# Side-chain swaps in a nanobody designed against FabG

An arginine sits next to a phenylalanine on a helix of the target, the gammaproteobacterial 3-oxoacyl-[acyl-carrier-protein] reductase FabG. Neighbouring helices, a strand and several loops complete the site, and the binder is a 122-residue nanobody.

Target sequence: MHKYNSKILIIGSSSEIGSAIFRHAVASGYEVLGTSRRPQNEEIHLDVMSDNSVREAISMAIDKMKCIDAVIYTPAMSLDGLLHAQDIEGWHDVFNVNLFGAARVAKYLLPHFMKNRNGVIQFISSTASLRGETGATAYSCSKAAMNALVKNISNDYGRFNVRAYTVMPGYVDGGMLRHISPEKKMEFARSTALKRIADVDEIARFCVGTLSTSTYITGTSLCIDGGLGG

Starting nanobody: QVQLVESGGGVVQPGRSLRLSCAASGFISNVDVMGWYRQAPGKQRELVASILIDVGTLNYADSVKGRFTISRDNSKNTMYLQMNSLKPEDTAVYYCATLRITRGGLKLDTHWGQGTQVTVSS

This is the structural model for those sequences.
């Protein structure tokens, strides 16, 4: 992917990780368009839980950008609690955001990428997809399914020069961890080989960097976790 | 708002150096990215180098990496581009730019300078 004139659509650009990705993409010379459920200024309205909203938002993004080169999907939801004490009905929303929303975005962008014979689909997953996180069962399951989704997209659409992969961060300072006590952050840091949790900007820089680093990254999940679980 | 004035362009021989300056006036504190772009005849405008202000991350085009250095003097609201080992393919109009990302929404407000010509000829 050429950096200049390459056009990046960011789903969930108002979140802490989404806005960091936006800033790093702009600083790298990409043309960037963002989306959110409550858009301000030039963001496109997009509710990932609504098929009609996703379809309309993707159509509008294509009209504005003419040729989208990549999409980065950042929306995420968690439902904390131990499995035996959870209401499984609450899993519907977790899966609707973390998995079905990603699938909807890909569904409506894939014809565009196929026509152009060019496209990159990046989902922000998590190392929770590979390891048990206490009280995060629905989240972990949904992120594991997201990893499987990119394998199928890669296999089915690779012949059109469409690439699909996930990025799996470990613990990141900010976002869901913004309000965690310093003591708990130290516990997370001790569980990594680097003995620290990641900064949101280093994760965002990696996400943007993978768009141009290689034309051969597809069907895989890229771990960036400081050696978590080692 | 922000007004940008470039200086330091000129005609130089290959292998020589130039230093471009971009003086910014107005409210610089709301800028997210500052950068240098260039446009050669018949080419599209391209990023040369940038600074992500809040984080300090520097970006360089592959064609200039190792030869060009972007820097900033906050006390003077001035950005610089040190261009070493200049090549004929560096010939272009160089533009200073500021990019503001509106808080709460991701609107990109771009302000351009007038440009300064750099010509590298043997």

Numbering runs sequentially along each chain and follows no antibody scheme. Every structure and outcome here comes from computational prediction of the interface, with nothing measured.

At the start, the binder's CDR2 lies against target R23, H24, A27 and S28, its framework meets target Y4 and N5, and its CDR3 reaches target F22 and the loop from N41 to E43. Each design is built on, and compared with, the best so far, called the incumbent. Swaps always refer to binder residues.

## 1. I101→D

What would you expect I101→D to do to binding strength, if anything?

It is predicted to weaken it. In CDR3, I101 rests against target F22 and R23, whereas the aspartate design has no reliable placement. A charge that might suit the arginine apparently cannot replace nonpolar packing. The starting design remains the incumbent.

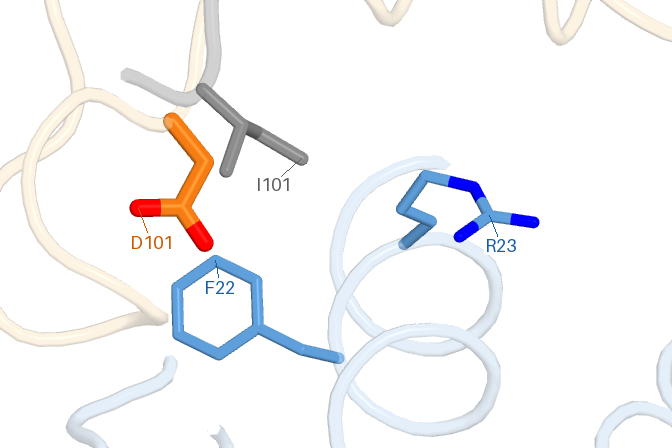
I101→D beside target F22 and R23, with the old side chain gray, the new one orange and target residues blue. In every panel, a dashed line is a polar contact in that particular model; the text follows the consensus of the predictions, so the two can differ.

## 2. N30→G

Is the N30→G design likely to gain or lose affinity?

Likely neither: predicted affinity is about the same. N30, in CDR1, has no consistent contact with the target, which may explain the indifference, although the glycine design's pose is uncertain. The swap is not kept.

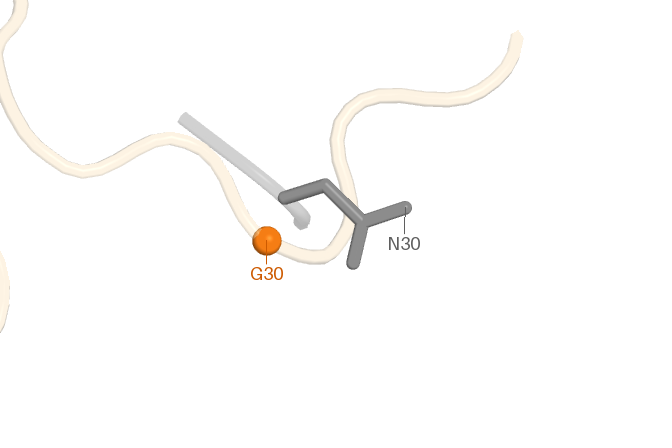
N30→G, with no target residue near enough to draw.

## 3. G105→A

Would you classify predicted binding after G105→A as increased, decreased or unchanged?

Greatly increased. G105, in CDR3, only grazes target E43, while alanine settles against target E42. Binder R103 also gains contact with target S14 and Q40, plus a hydrogen bond to the backbone of target R38. The added methyl group may both supply packing and steady the loop. This design becomes the incumbent.

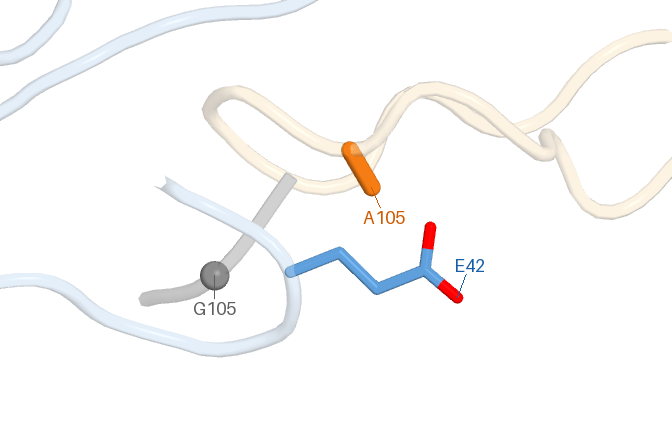
G105→A beside target E42.

## 4. G104→N

What happens to affinity when G104→N is introduced?

Predicted affinity falls sharply. In the incumbent, CDR3's G104 makes a backbone-to-backbone hydrogen bond with G34 on the target's strand. With asparagine, no dependable pose emerges. Such a close approach probably leaves little room for a side chain, and glycine stays.

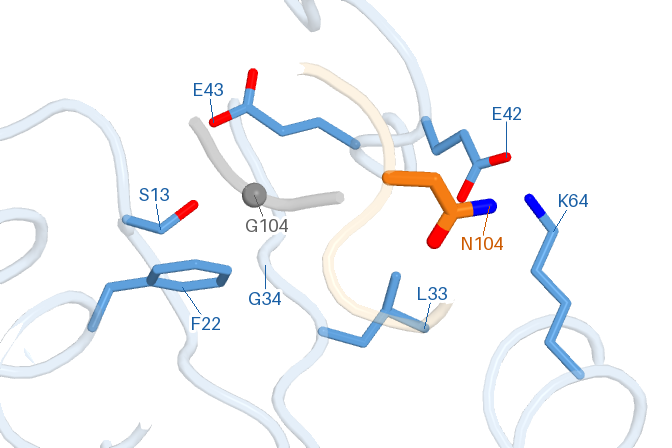
G104→N among target residues including F22, L33, G34 and E43.

## 5. G104→H

Is G104→H an upgrade?

No, it is predicted to be a large downgrade, and it is dropped. The histidine design cannot be placed with confidence. Its ring may crowd the backbone pairing with target G34, or the loop may need backbone angles that only glycine adopts easily.

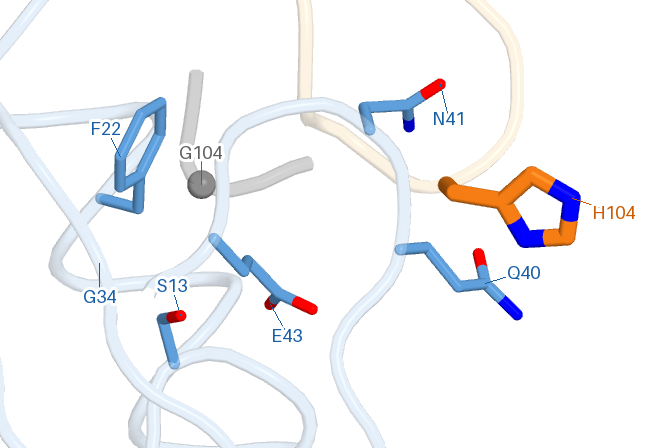
G104→H near target S13, F22, G34 and E43.

## 6. R103→I

What, if anything, should R103→I do to the strength of binding?

It is predicted to strengthen it greatly. In CDR3, R103 touches target S14 and Q40, hydrogen-bonds to the R38 backbone and forms a salt bridge with E43. Isoleucine trades these for packing against target S13, S19, F22 and R23. Burying a nonpolar side chain beside the phenylalanine seems worth more than the polar links. The new incumbent carries A105 and I103.

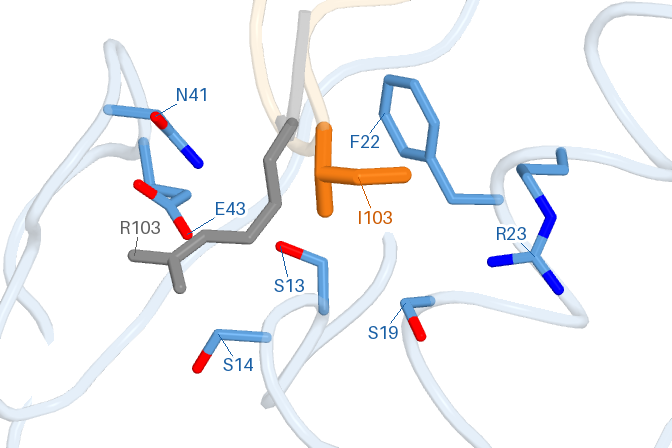
R103→I amid target S13, S14, S19, F22, R23 and E43.

## 7. I103→L

Is the I103→L design likely to gain or lose affinity?

It is expected to lose a great deal. Leucine keeps contact with target S19 and F22 but gives up S13 and R23. The two side chains match in size and are similarly hydrophobic, so isoleucine's branching close to the backbone probably accounts for the better fit. I103 stays.

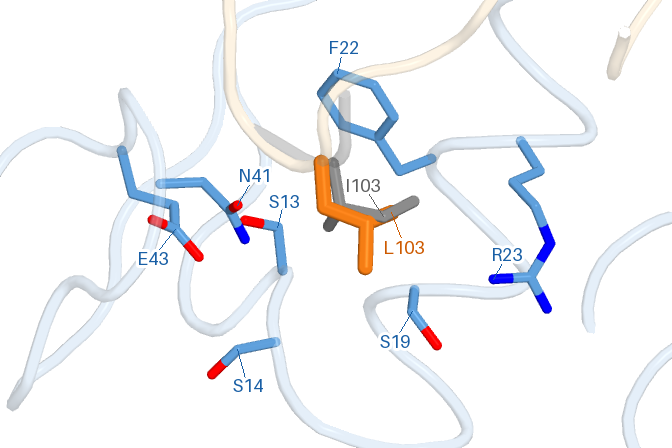
I103→L beside target S13, S19, F22 and R23.

## 8. I103→G/L106→E

Does I103→G/L106→E leave predicted binding increased, decreased or unchanged?

Greatly decreased. In the incumbent, I103 fills the space by target F22, and L106, also in CDR3, lies against target E31, L33 and K64. The new design has no trustworthy pose. Glycine removes packing, and glutamate may sit poorly near target L33 and E31, but this pair cannot apportion the blame. Neither swap is kept.

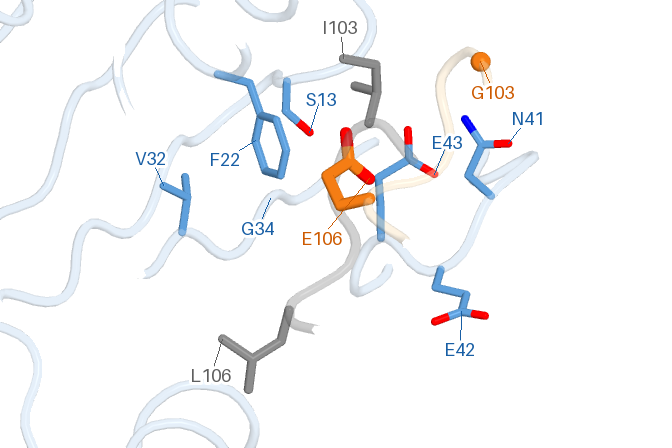
I103→G/L106→E with target residues including F22, V32, G34 and E43.

## 9. T57→P

What happens to affinity when the binder receives T57→P?

Computed affinity falls steeply. T57, in CDR2, leans on target H24 and R205, while the proline design's placement is unresolved. Proline restricts the backbone and lacks an amide hydrogen, so it may distort this stretch of CDR2. The incumbent stands.

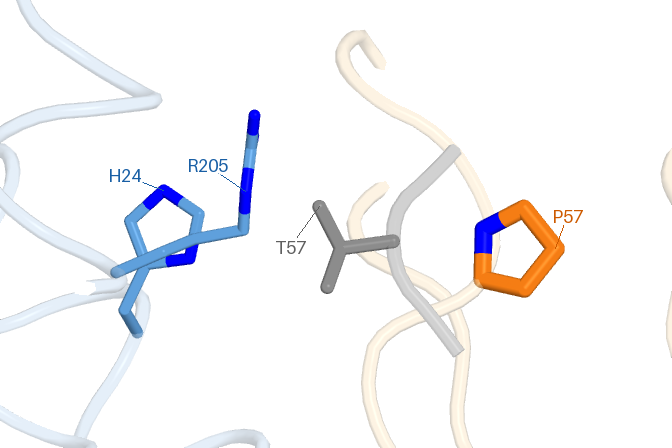
T57→P beside target H24 and R205.

## 10. I101→F/L106→I

Is I101→F/L106→I an upgrade?

No, the prediction is a large downgrade. Binder I101 covers target F22, R23 and V26, and binder L106 meets target E31, L33 and K64. Both replacements are hydrophobic, yet no convincing pose results. Size or branching presumably matters at one position or both, and the pair is discarded.

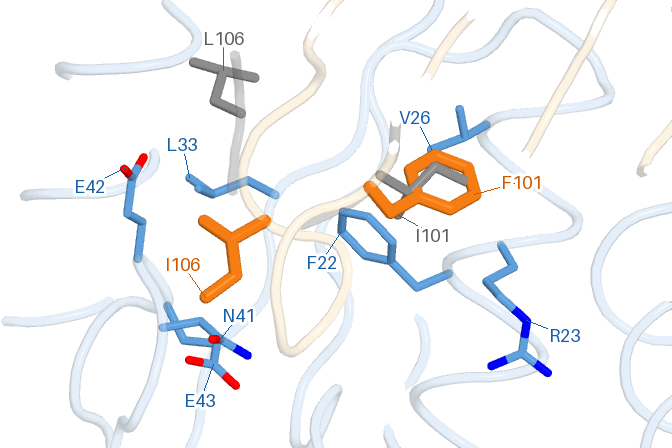
I101→F/L106→I near target F22, R23, V26 and L33.

## 11. L52→T

What would you expect L52→T to do to binding?

The prediction is much weaker binding. In CDR2, L52 spans R23, H24 and A27 on the target's helix. Threonine is shorter and more polar, so it probably covers that surface poorly, though its design gives no firm pose to inspect. L52 stays.

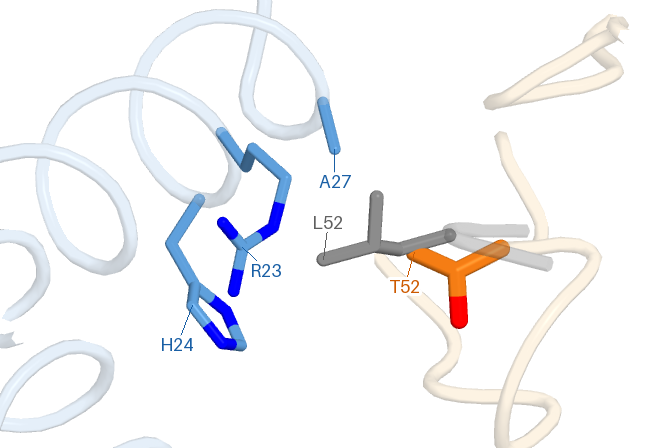
L52→T beside target R23, H24 and A27.

## 12. G104→T

Is the G104→T design likely to gain or lose affinity?

It is predicted to lose heavily and is set aside. Glycine's backbone bond to target G34 gives way to an uncertain pose. Threonine is more compact than histidine but also fares badly, suggesting that even a modest side chain is too much here.

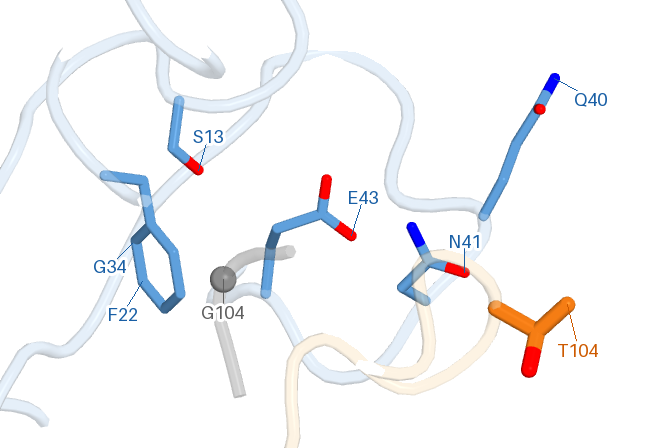
G104→T near target S13, F22, G34 and E43.

## 13. S50→Y

Is predicted binding increased, decreased or unchanged by S50→Y?

Decreased, by a wide margin. S50, in CDR2, hydrogen-bonds to the backbone of target A27, and the tyrosine design finds no secure placement. Tyrosine also has a hydroxyl, but at the far end of a ring that probably cannot fit so near the helix. Serine is retained.

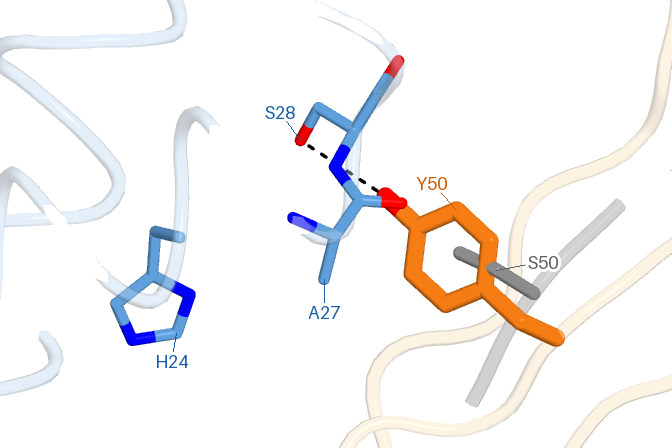
S50→Y beside target H24, A27 and S28.

## 14. L52→K

What happens to affinity when L52→K is introduced?

Modelled affinity drops sharply. Leucine's packing on target R23, H24 and A27 is replaced by an ill-defined pose. Lysine may be repelled by the arginine, but threonine's poor showing suggests a shared cause in the loss of a fitted nonpolar side chain. The incumbent holds.

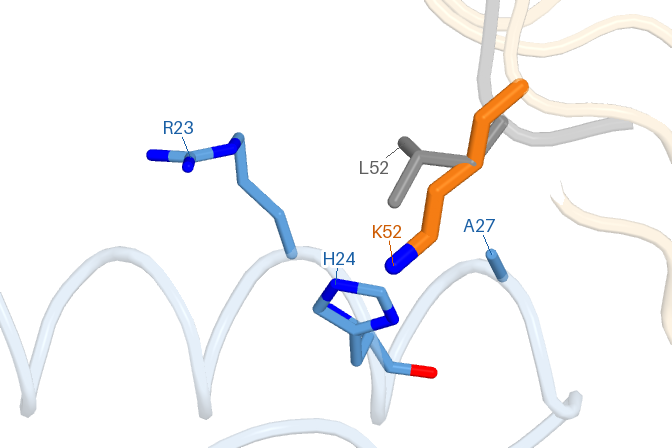
L52→K beside target R23, H24 and A27.

## 15. I103→G/T110→S

Is I103→G/T110→S an upgrade?

No, it is a large predicted downgrade and is not kept. Glycine gives up isoleucine's packing on target S13, S19, F22 and R23, merely brushing Q40 and E43. Binder L106 also loses target E31, L33 and K64. CDR3 position 110 makes no lasting contact as either residue, so the missing isoleucine is the likelier cause, though no design tests that swap alone.

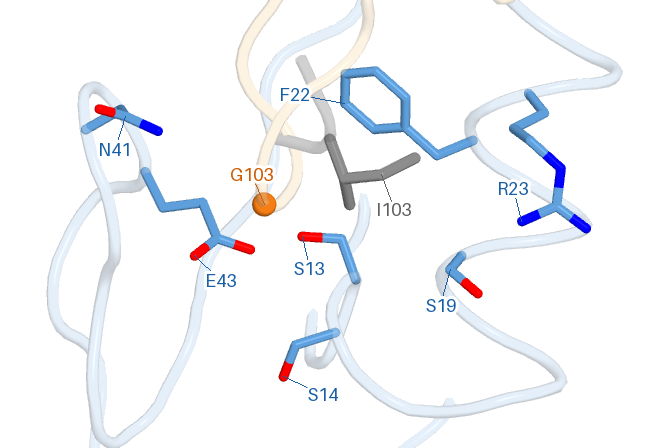
I103→G amid target S13, S19, F22, R23 and E43.

## 16. V55→N/G104→K

What would you expect V55→N/G104→K to do to binding strength?

It is predicted to weaken it severely. In the incumbent, CDR2's V55 touches target D201 and binder G104 pairs with target G34. The new design cannot be reliably positioned. Earlier swaps at 104 suggest that lysine could explain the loss by itself, leaving the effect of V55→N unknown. Both are dropped.

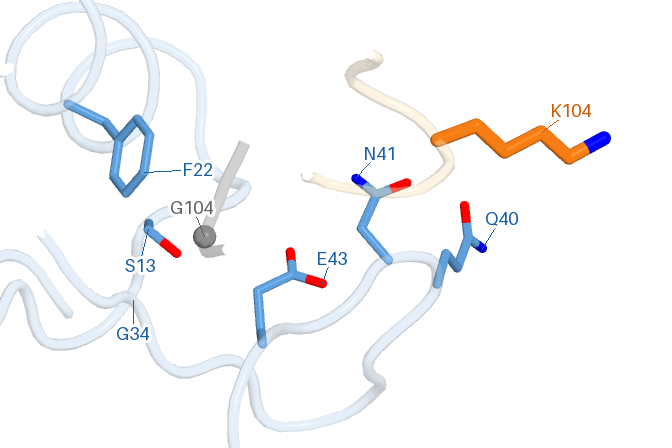
G104→K near target S13, F22, G34 and E43.

## 17. T102→K/L108→P

Is the T102→K/L108→P design likely to gain or lose affinity?

It is predicted to gain. In CDR3, T102 rests on target N41, whereas lysine forms a salt bridge with target E42. Binder position 108 only skims target V26 as either leucine or proline. Elsewhere, binder D32 and D54 gain salt bridges to target R23, and binder L106 gains contact with target M65. Lysine suits the acidic loop and proline may stiffen CDR3, but their contributions cannot be separated. Both are carried forward.

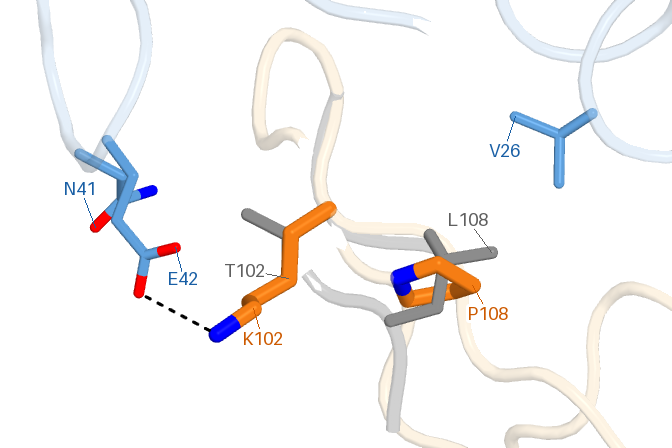
T102→K/L108→P with target V26, N41 and E42.

## What the predictions favor against FabG

The best design overall carries T102→K/R103→I/G105→A/L108→P. It has a confidently modelled interface and is predicted to bind far better than the start.

Final sequence: QVQLVESGGGVVQPGRSLRLSCAASGFISNVDVMGWYRQAPGKQRELVASILIDVGTLNYADSVKGRFTISRDNSKNTMYLQMNSLKPEDTAVYYCATLRIKIGALKPDTHWGQGTQVTVSS

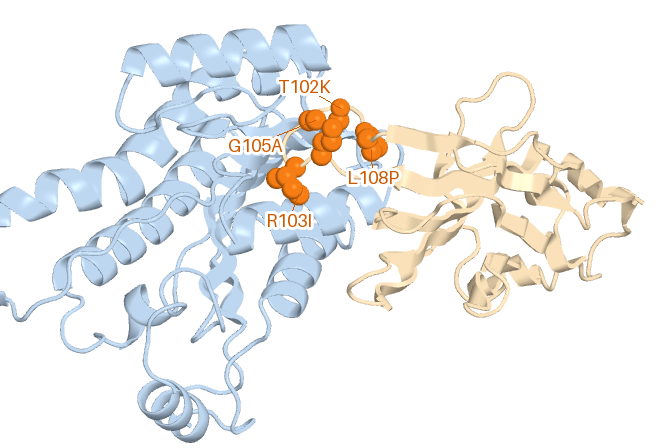
The whole final complex, with the target pale blue, the binder pale orange and side chains that differ from the start as orange spheres.

The predictions favor closely fitted aliphatic side chains around target F22 and R23: isoleucine at binder positions 101 and 103, and leucine at 52. Binder L106 extends the packing to target L33, K64 and M65. Within CDR3, they favor glycine at 104, whose backbone pairs with target G34, followed by alanine at 105.

Polar contacts surround this core. Binder S50 and N59 hydrogen-bond to the backbone of target A27, binder D32 and D54 pair with target R23, and binder K102 pairs with target E42.

The predictions argue against replacing glycine at binder position 104, putting polar or charged residues at 52 or 101, adding bulk at 50, or placing proline at 57. At 103, hydrophobicity alone appears insufficient, since even leucine fares far worse than isoleucine.